Student: What is the target, and where does the binder sit?

Tutor: It is a bacterial dihydrolipoyllysine-residue acetyltransferase, a component of the pyruvate dehydrogenase complex, and the sequence may cover just one domain. A nanobody is modelled against an exposed loop and a neighbouring acidic patch.

Student: Here is the target sequence: MKVEVLLPQWGMGMSEGTITSWLKKVGDRVQEDEPLAEIEAEKATQELESPAAGTLAEILVEEGQETKVRTVIAIIETD

And the starting nanobody: QVQLVESGGGSVQAGGSLRLSCAASGRPVSKLIMAWFRQAPGKERENVAVIFIIGDSTYYAESVKGRFTISRDNAKNTVYLQMNSLKPEDTAVYYCAAVRPDLYLNYGAGVFTYWGQGTQVTVSS

Folding the sequences together gives this model.
Amino acid sequence: MKVEVLLPQWGMGMSEGTITSWLKKVGDRVQEDEPLAEIEAEKATQELESPAAGTLAEILVEEGQETKVRTVIAIIETD
Amino acid sequence: QVQLVESGGGSVQAGGSLRLSCAASGRPVSKLIMAWFRQAPGKERENVAVIFIIGDSTYYAESVKGRFTISRDNAKNTVYLQMNSLKPEDTAVYYCAAVRPDLYLNYGAGVFTYWGQGTQVTVSS
């Protein structure tokens, strides 16, 4: 089963964020709430946490790329 | 699993103040987008206030802006709604709600996944 990882809206006026680093690579096992990436938004750094346990199957957005909130940025394959 | 329990509702005269509390368990309120909704008899449930994660930034419905304040106490895992200058039209059942940031789409009720049981607020003229 594939779970889409979206760029969350962490702030009221947040429209975009920049992935500053991926903390996991394709093929890594992850748990729910495990940090996947660091994201800069509204001059703050947030850790993007996995919405599900599984395998990080795809990374869709490169580091340094500004991305709109709710864009699919990664795929988790569960079970 | 997130559980939310509201308290602090009651009856006040117009112009009065109340503070509602929403105690959360199961997940830190610092990792949730938290909100207050209200529902008056015969009306749809409406968003009153939202508190986000970055900088505790907030959204308020126009009808309450300047009178209501949402706040968060991470140490007590509790969110508050301070309601000042209350009017009879503020009479409603008030609900605490929460959603994970990765699921937040808008301030509408259908977005929020966790709900409290509600607390009655009655404002008499």

How do they meet?

Tutor: Every structure and binding outcome here comes from prediction, not measurement. Numbering runs sequentially along each chain, with no antibody scheme. In the nanobody's CDR1, R27 forms salt bridges with target D33 and E49, and K31 with E49. CDR2 covers the target's W10, G11 and M12. CDR3 reaches target Q9, W10, E32, D33 and R70. All replacements are in the nanobody, and each mutant is built on and compared with the reference, the best design so far.

Student: Predict the consequence of F52L+P101F for target engagement.

Tutor: Probably far weaker engagement. F52 in CDR2 lies against target W10, G11 and M12, and P101 in CDR3 also touches W10. The mutant has no reliable pose, so its contacts can't be read. Losing an aromatic ring or crowding W10 could each be responsible. The start remains the reference.

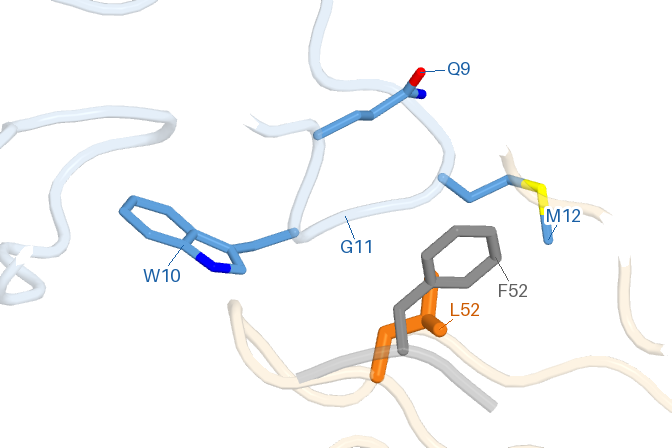
F52L beside target Q9, W10, G11 and M12, with the old side chain gray, the new one orange and target residues blue. In every panel, a dashed line is a polar contact in that particular model; the discussion ignores those that don't recur across predictions.

Student: What's the verdict on D102Q+L105E?

Tutor: Favourable: predicted binding improves, and this becomes the reference. In CDR3, D102 only grazes target P8 and P51, whereas Q102 rests against P51 and hydrogen-bonds to the backbone of target E49. A longer, neutral amide plausibly suits this acidic neighbourhood. L105 has side-chain contact and a backbone hydrogen bond with target R70, which E105 hardly reaches in this model. The credit can't be divided between the replacements.

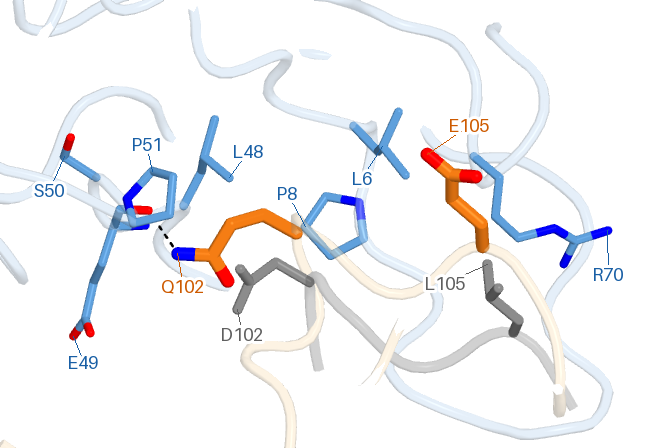
D102Q+L105E with target P8, E49, P51 and R70.

Student: Can you tell me how binding shifts, if at all, with Q102G?

Tutor: It is predicted to shift downward. Glycine gives up the contacts with target E49 and P51. It gains a backbone hydrogen bond with target Q9, and nanobody P101 and L103 meet target P8, but these apparently can't replace the glutamine side chain. Q102 stays.

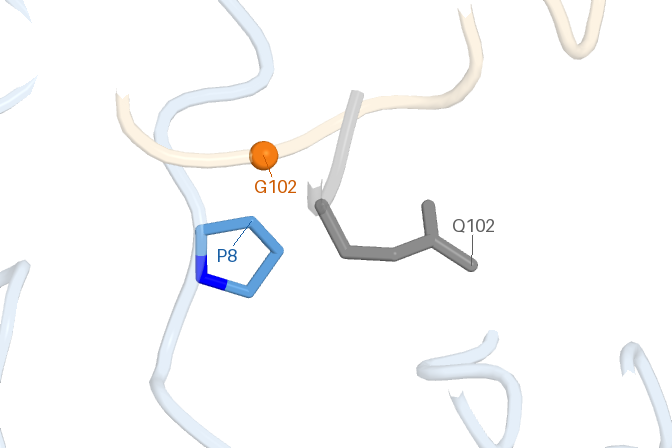
Q102G near target P8, with the old binder laid onto the new pose.

Student: What does S57T do to engagement?

Tutor: Probably nothing much. In CDR2, threonine keeps serine's hydrogen bond to the backbone of target M12 and adds some contact with that residue, for no evident gain. S57 stays.

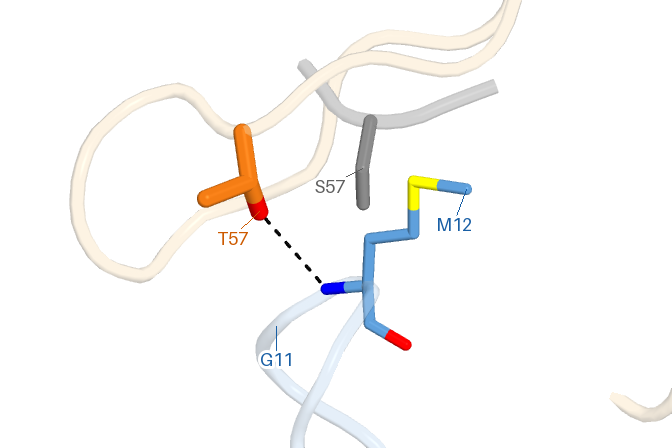
S57T beside target G11 and M12.

Student: And the verdict on Y104R+Y107R?

Tutor: Unfavourable, with much weaker predicted binding. In CDR3, Y104 leans on target Q9, while R104 instead meets target L6 and forms a salt bridge with E4. Y107 brushes target M12, and R107 finds no lasting partner. Nanobody P101 also loses target W10, and R27 trades target E49 for E32. The new charge pair may come at the cost of the wider fit, though neither replacement is isolated. Both are dropped.

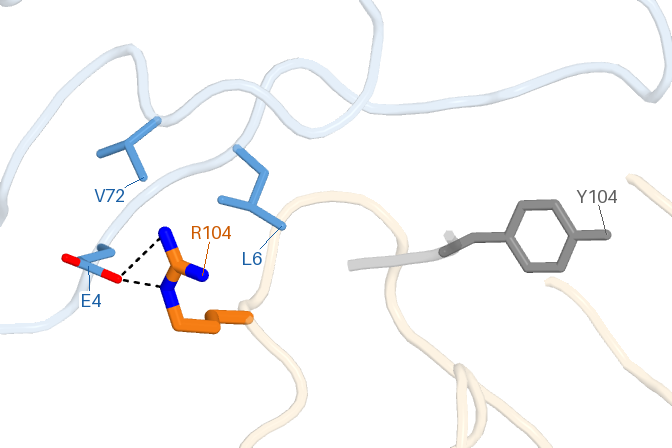
Y104R near target E4, L6 and V72, with the old binder laid onto the new pose.

Student: Does binding shift with Y104F?

Tutor: It shifts upward in the prediction, giving a new reference. The ring still touches target Q9, and the residue gains a hydrogen bond to target R70 involving backbone. Removing the hydroxyl may let the loop settle more comfortably.

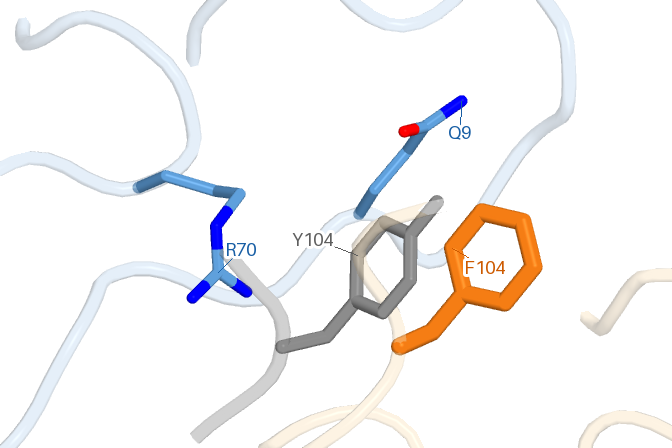
Y104F with target Q9 and R70.

Student: Predict the consequence of P101R+F104N.

Tutor: Probably far weaker engagement. R101 leaves proline's place against target W10 for P8 and P51. N104 keeps the hydrogen bond to target R70 but loses Q9. Losing proline's rigidity, the aromatic ring or both may outweigh the new contacts that nanobody Q102 and L103 make with target Q9 and P8. The reference stands.

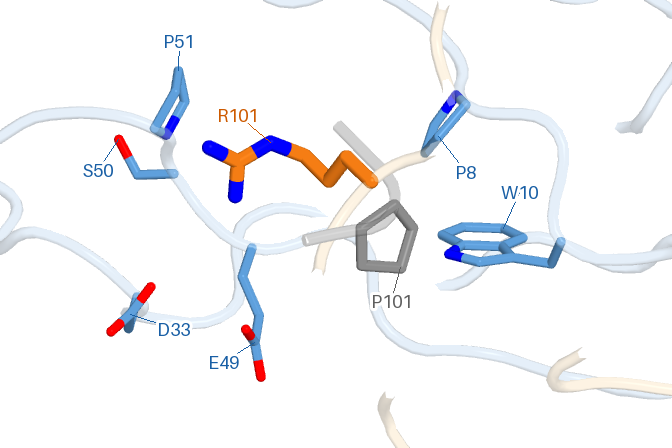
P101R among target P8, W10, E49 and P51.

Student: What's the verdict on I54P?

Tutor: Neutral, with predicted binding about the same. I54 in CDR2 forms a backbone hydrogen bond with target W10 and touches W10, A41, A44 and Q46. Proline, which has no backbone NH, keeps only the side-chain contact with W10. Small CDR3 gains at target V5 and R70 may compensate. I54 stays.

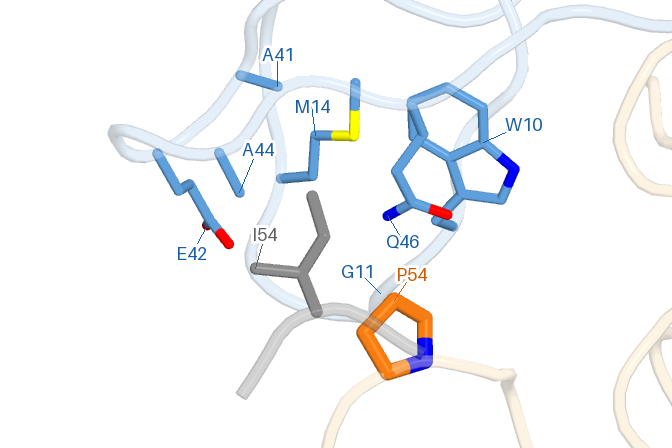
I54P with target W10, A41, A44 and Q46.

Student: How does binding shift, if at all, with E105W?

Tutor: No real shift is predicted. In the current reference, E105 both touches target R70 and forms a salt bridge with it. Tryptophan keeps the contact without the charge, suggesting the bridge is dispensable. E105 stays.

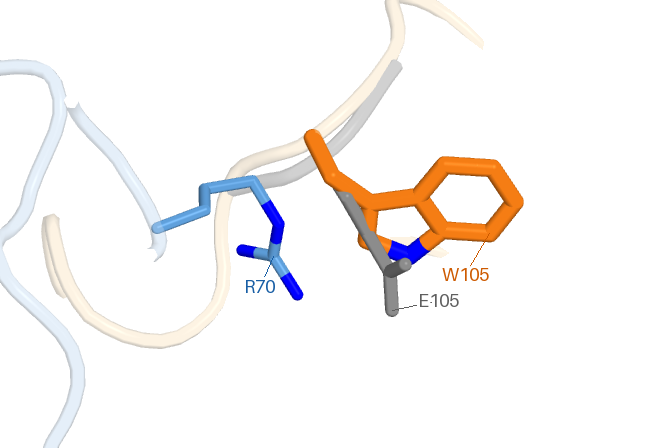
E105W beside target R70.

Student: What should I expect from L32Y?

Tutor: Probably much stronger engagement, and this becomes the reference. Neither leucine nor tyrosine at this CDR1 position makes lasting contact with the target. Elsewhere, nanobody P101 gains target P8, Q102 gains V5, and F104 moves from Q9 onto R70, while R27 loses its salt bridge with target E49. The tyrosine may support CDR3 from within the nanobody, but the contacts alone don't explain so large an effect.

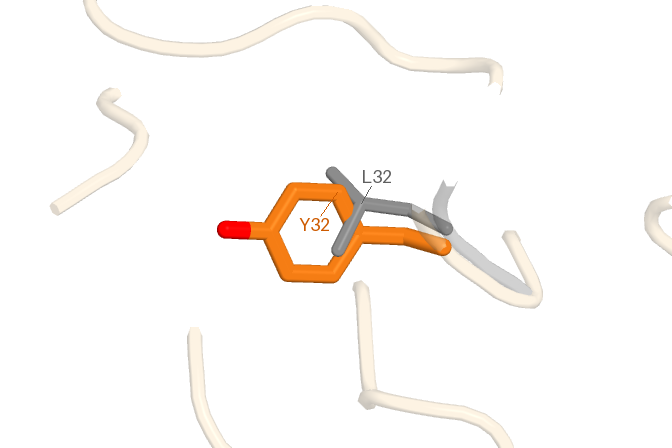
L32Y, with the old binder laid onto the new pose and no target residue close enough to draw.

Student: Your verdict on L103S?

Tutor: Unfavourable: predicted binding is far weaker. L103 in CDR3 sits against target P51, and serine loses that contact. Nanobody Q102, F52 and Y59 also lose target V5, Q9 and M12 respectively, despite gains at R27 and I54. The leucine's hydrophobic bulk seems to help seat the whole interface, so it stays.

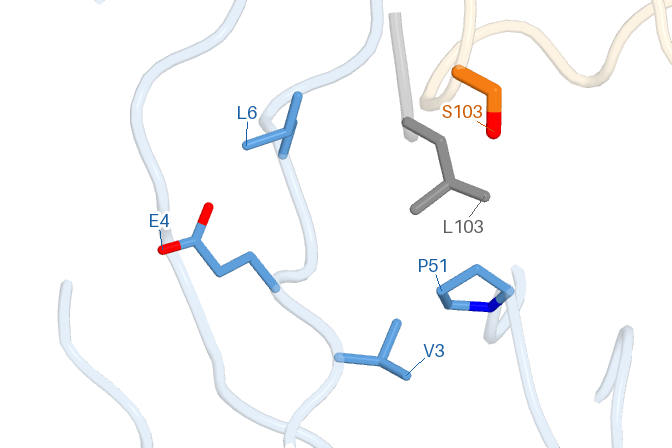
L103S with target V3, E4, L6 and P51.

Student: Is there any shift with I54L?

Tutor: Essentially none is predicted. Leucine keeps both the backbone hydrogen bond and the side-chain contact with target W10, although neighbouring I53 loses its side-chain contact there. The branching seems unimportant, and the reference stands.

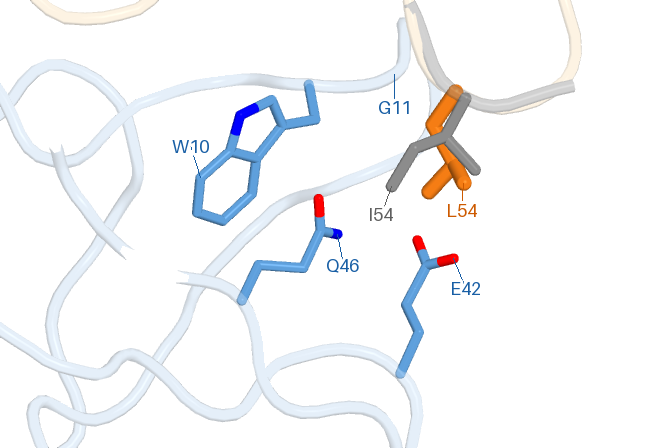
I54L with target W10, G11, E42 and Q46.

Student: Predict the consequence of S57R.

Tutor: Probably no real change in engagement. Arginine still lies against target M12 but loses the hydrogen bond to its backbone. That bond appears optional, and there seems to be room for a long side chain. S57 stays.

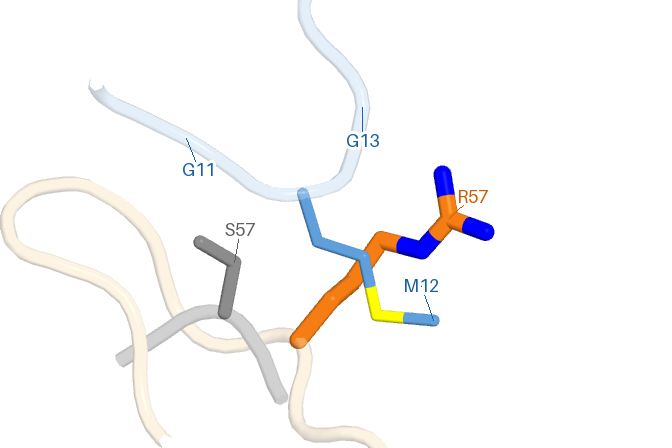
S57R beside target G11, M12 and G13.

Student: What's the verdict on S57K+Q102F?

Tutor: Unfavourable, with a large fall in predicted binding. Like arginine, K57 touches target M12 without the hydrogen bond. By now Q102 nestles among target V5, P8, L48 and P51 and hydrogen-bonds to the backbones of L6 and E49, whereas F102 holds none of this. Nanobody R100 and L103 also lose target P51. Since arginine is tolerated at 57, I suspect the bulky ring that can't donate glutamine's hydrogen bond, though it isn't tested alone. Neither replacement is kept.

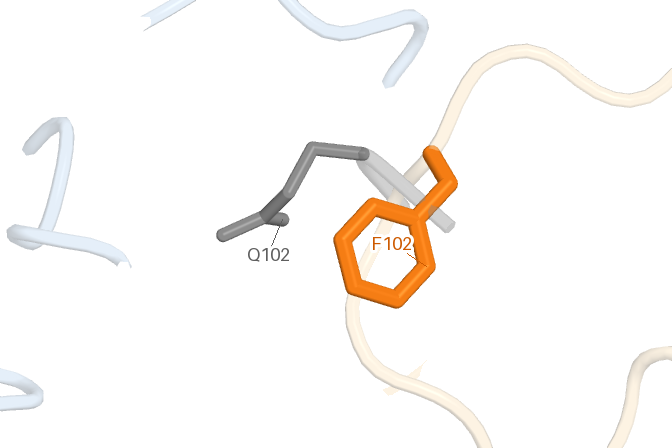
Q102F, with the old binder laid onto the new pose and no target residue near enough to draw.

Student: Could you tell me whether binding shifts with R100K?

Tutor: It stays about level in the prediction. Lysine at this CDR3 position preserves the salt bridges with target E32 and D33 and the contact with P51, losing only some close contact with E32. Either positive side chain seems to serve. R100 stays.

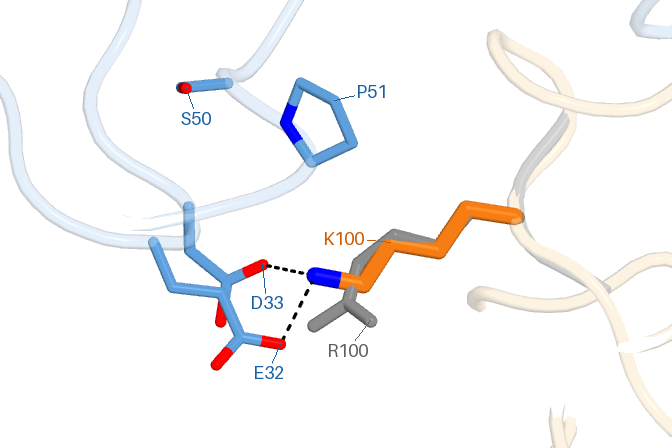
R100K with target E32, D33, S50 and P51.

Student: What does I54S mean for engagement?

Tutor: Probably little change. Even small, polar serine keeps the backbone hydrogen bond and contact with target W10, so hydrophobic bulk appears unnecessary here. The reference stands.

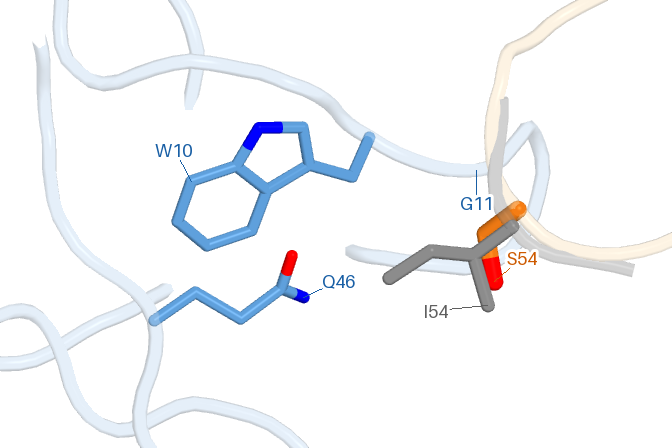
I54S with target W10, G11 and Q46.

Student: And the verdict on F104Q?

Tutor: Unfavourable, with weaker predicted binding. F104 lies against target R70. Glutamine exchanges that for a hydrogen bond involving backbone, while neighbouring E105 loses its own to R70. A flat ring probably suits the arginine better than a flexible amide. F104 stays.

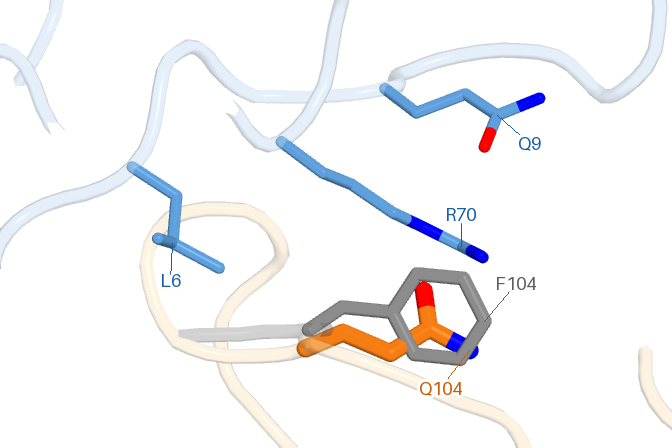
F104Q with target L6, Q9 and R70.

Student: Which design is best overall?

Tutor: The one carrying L32Y+D102Q+Y104F+L105E. It has a confidently modelled interface and is predicted to bind far better than the start.

Its sequence is: QVQLVESGGGSVQAGGSLRLSCAASGRPVSKYIMAWFRQAPGKERENVAVIFIIGDSTYYAESVKGRFTISRDNAKNTVYLQMNSLKPEDTAVYYCAAVRPQLFENYGAGVFTYWGQGTQVTVSS

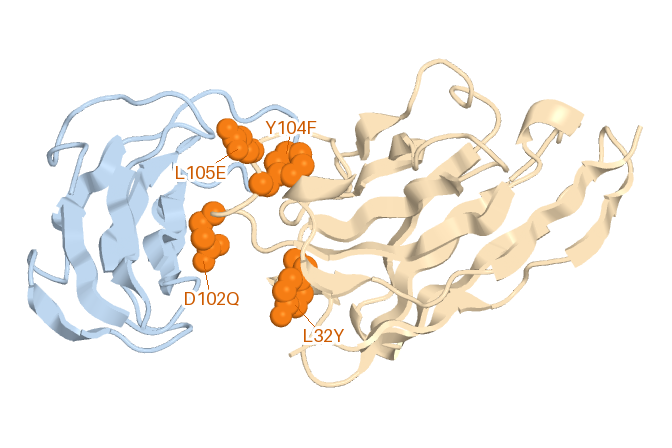
The final complex, with the target pale blue, the binder pale orange and side chains that differ from the start as orange spheres.

Student: So what does this target want from a binder?

Tutor: The predictions favour a closely fitted CDR3: glutamine at 102 to reach the target's E49 backbone, hydrophobic leucine at 103 against target P51, and phenylalanine at 104 against target R70. Arginine or lysine at 100 pairs with target E32 and D33. Tyrosine at 32 is strongly favoured, apparently indirectly.

Around target W10, the predictions support keeping nanobody F52 and P101, though they are only changed alongside other residues. Nanobody positions 54, 57 and 105 tolerate varied side chains with little gain. Avoid glycine and probably a bulky ring at 102, serine at 103, and trading the ring at 104 for a polar side chain.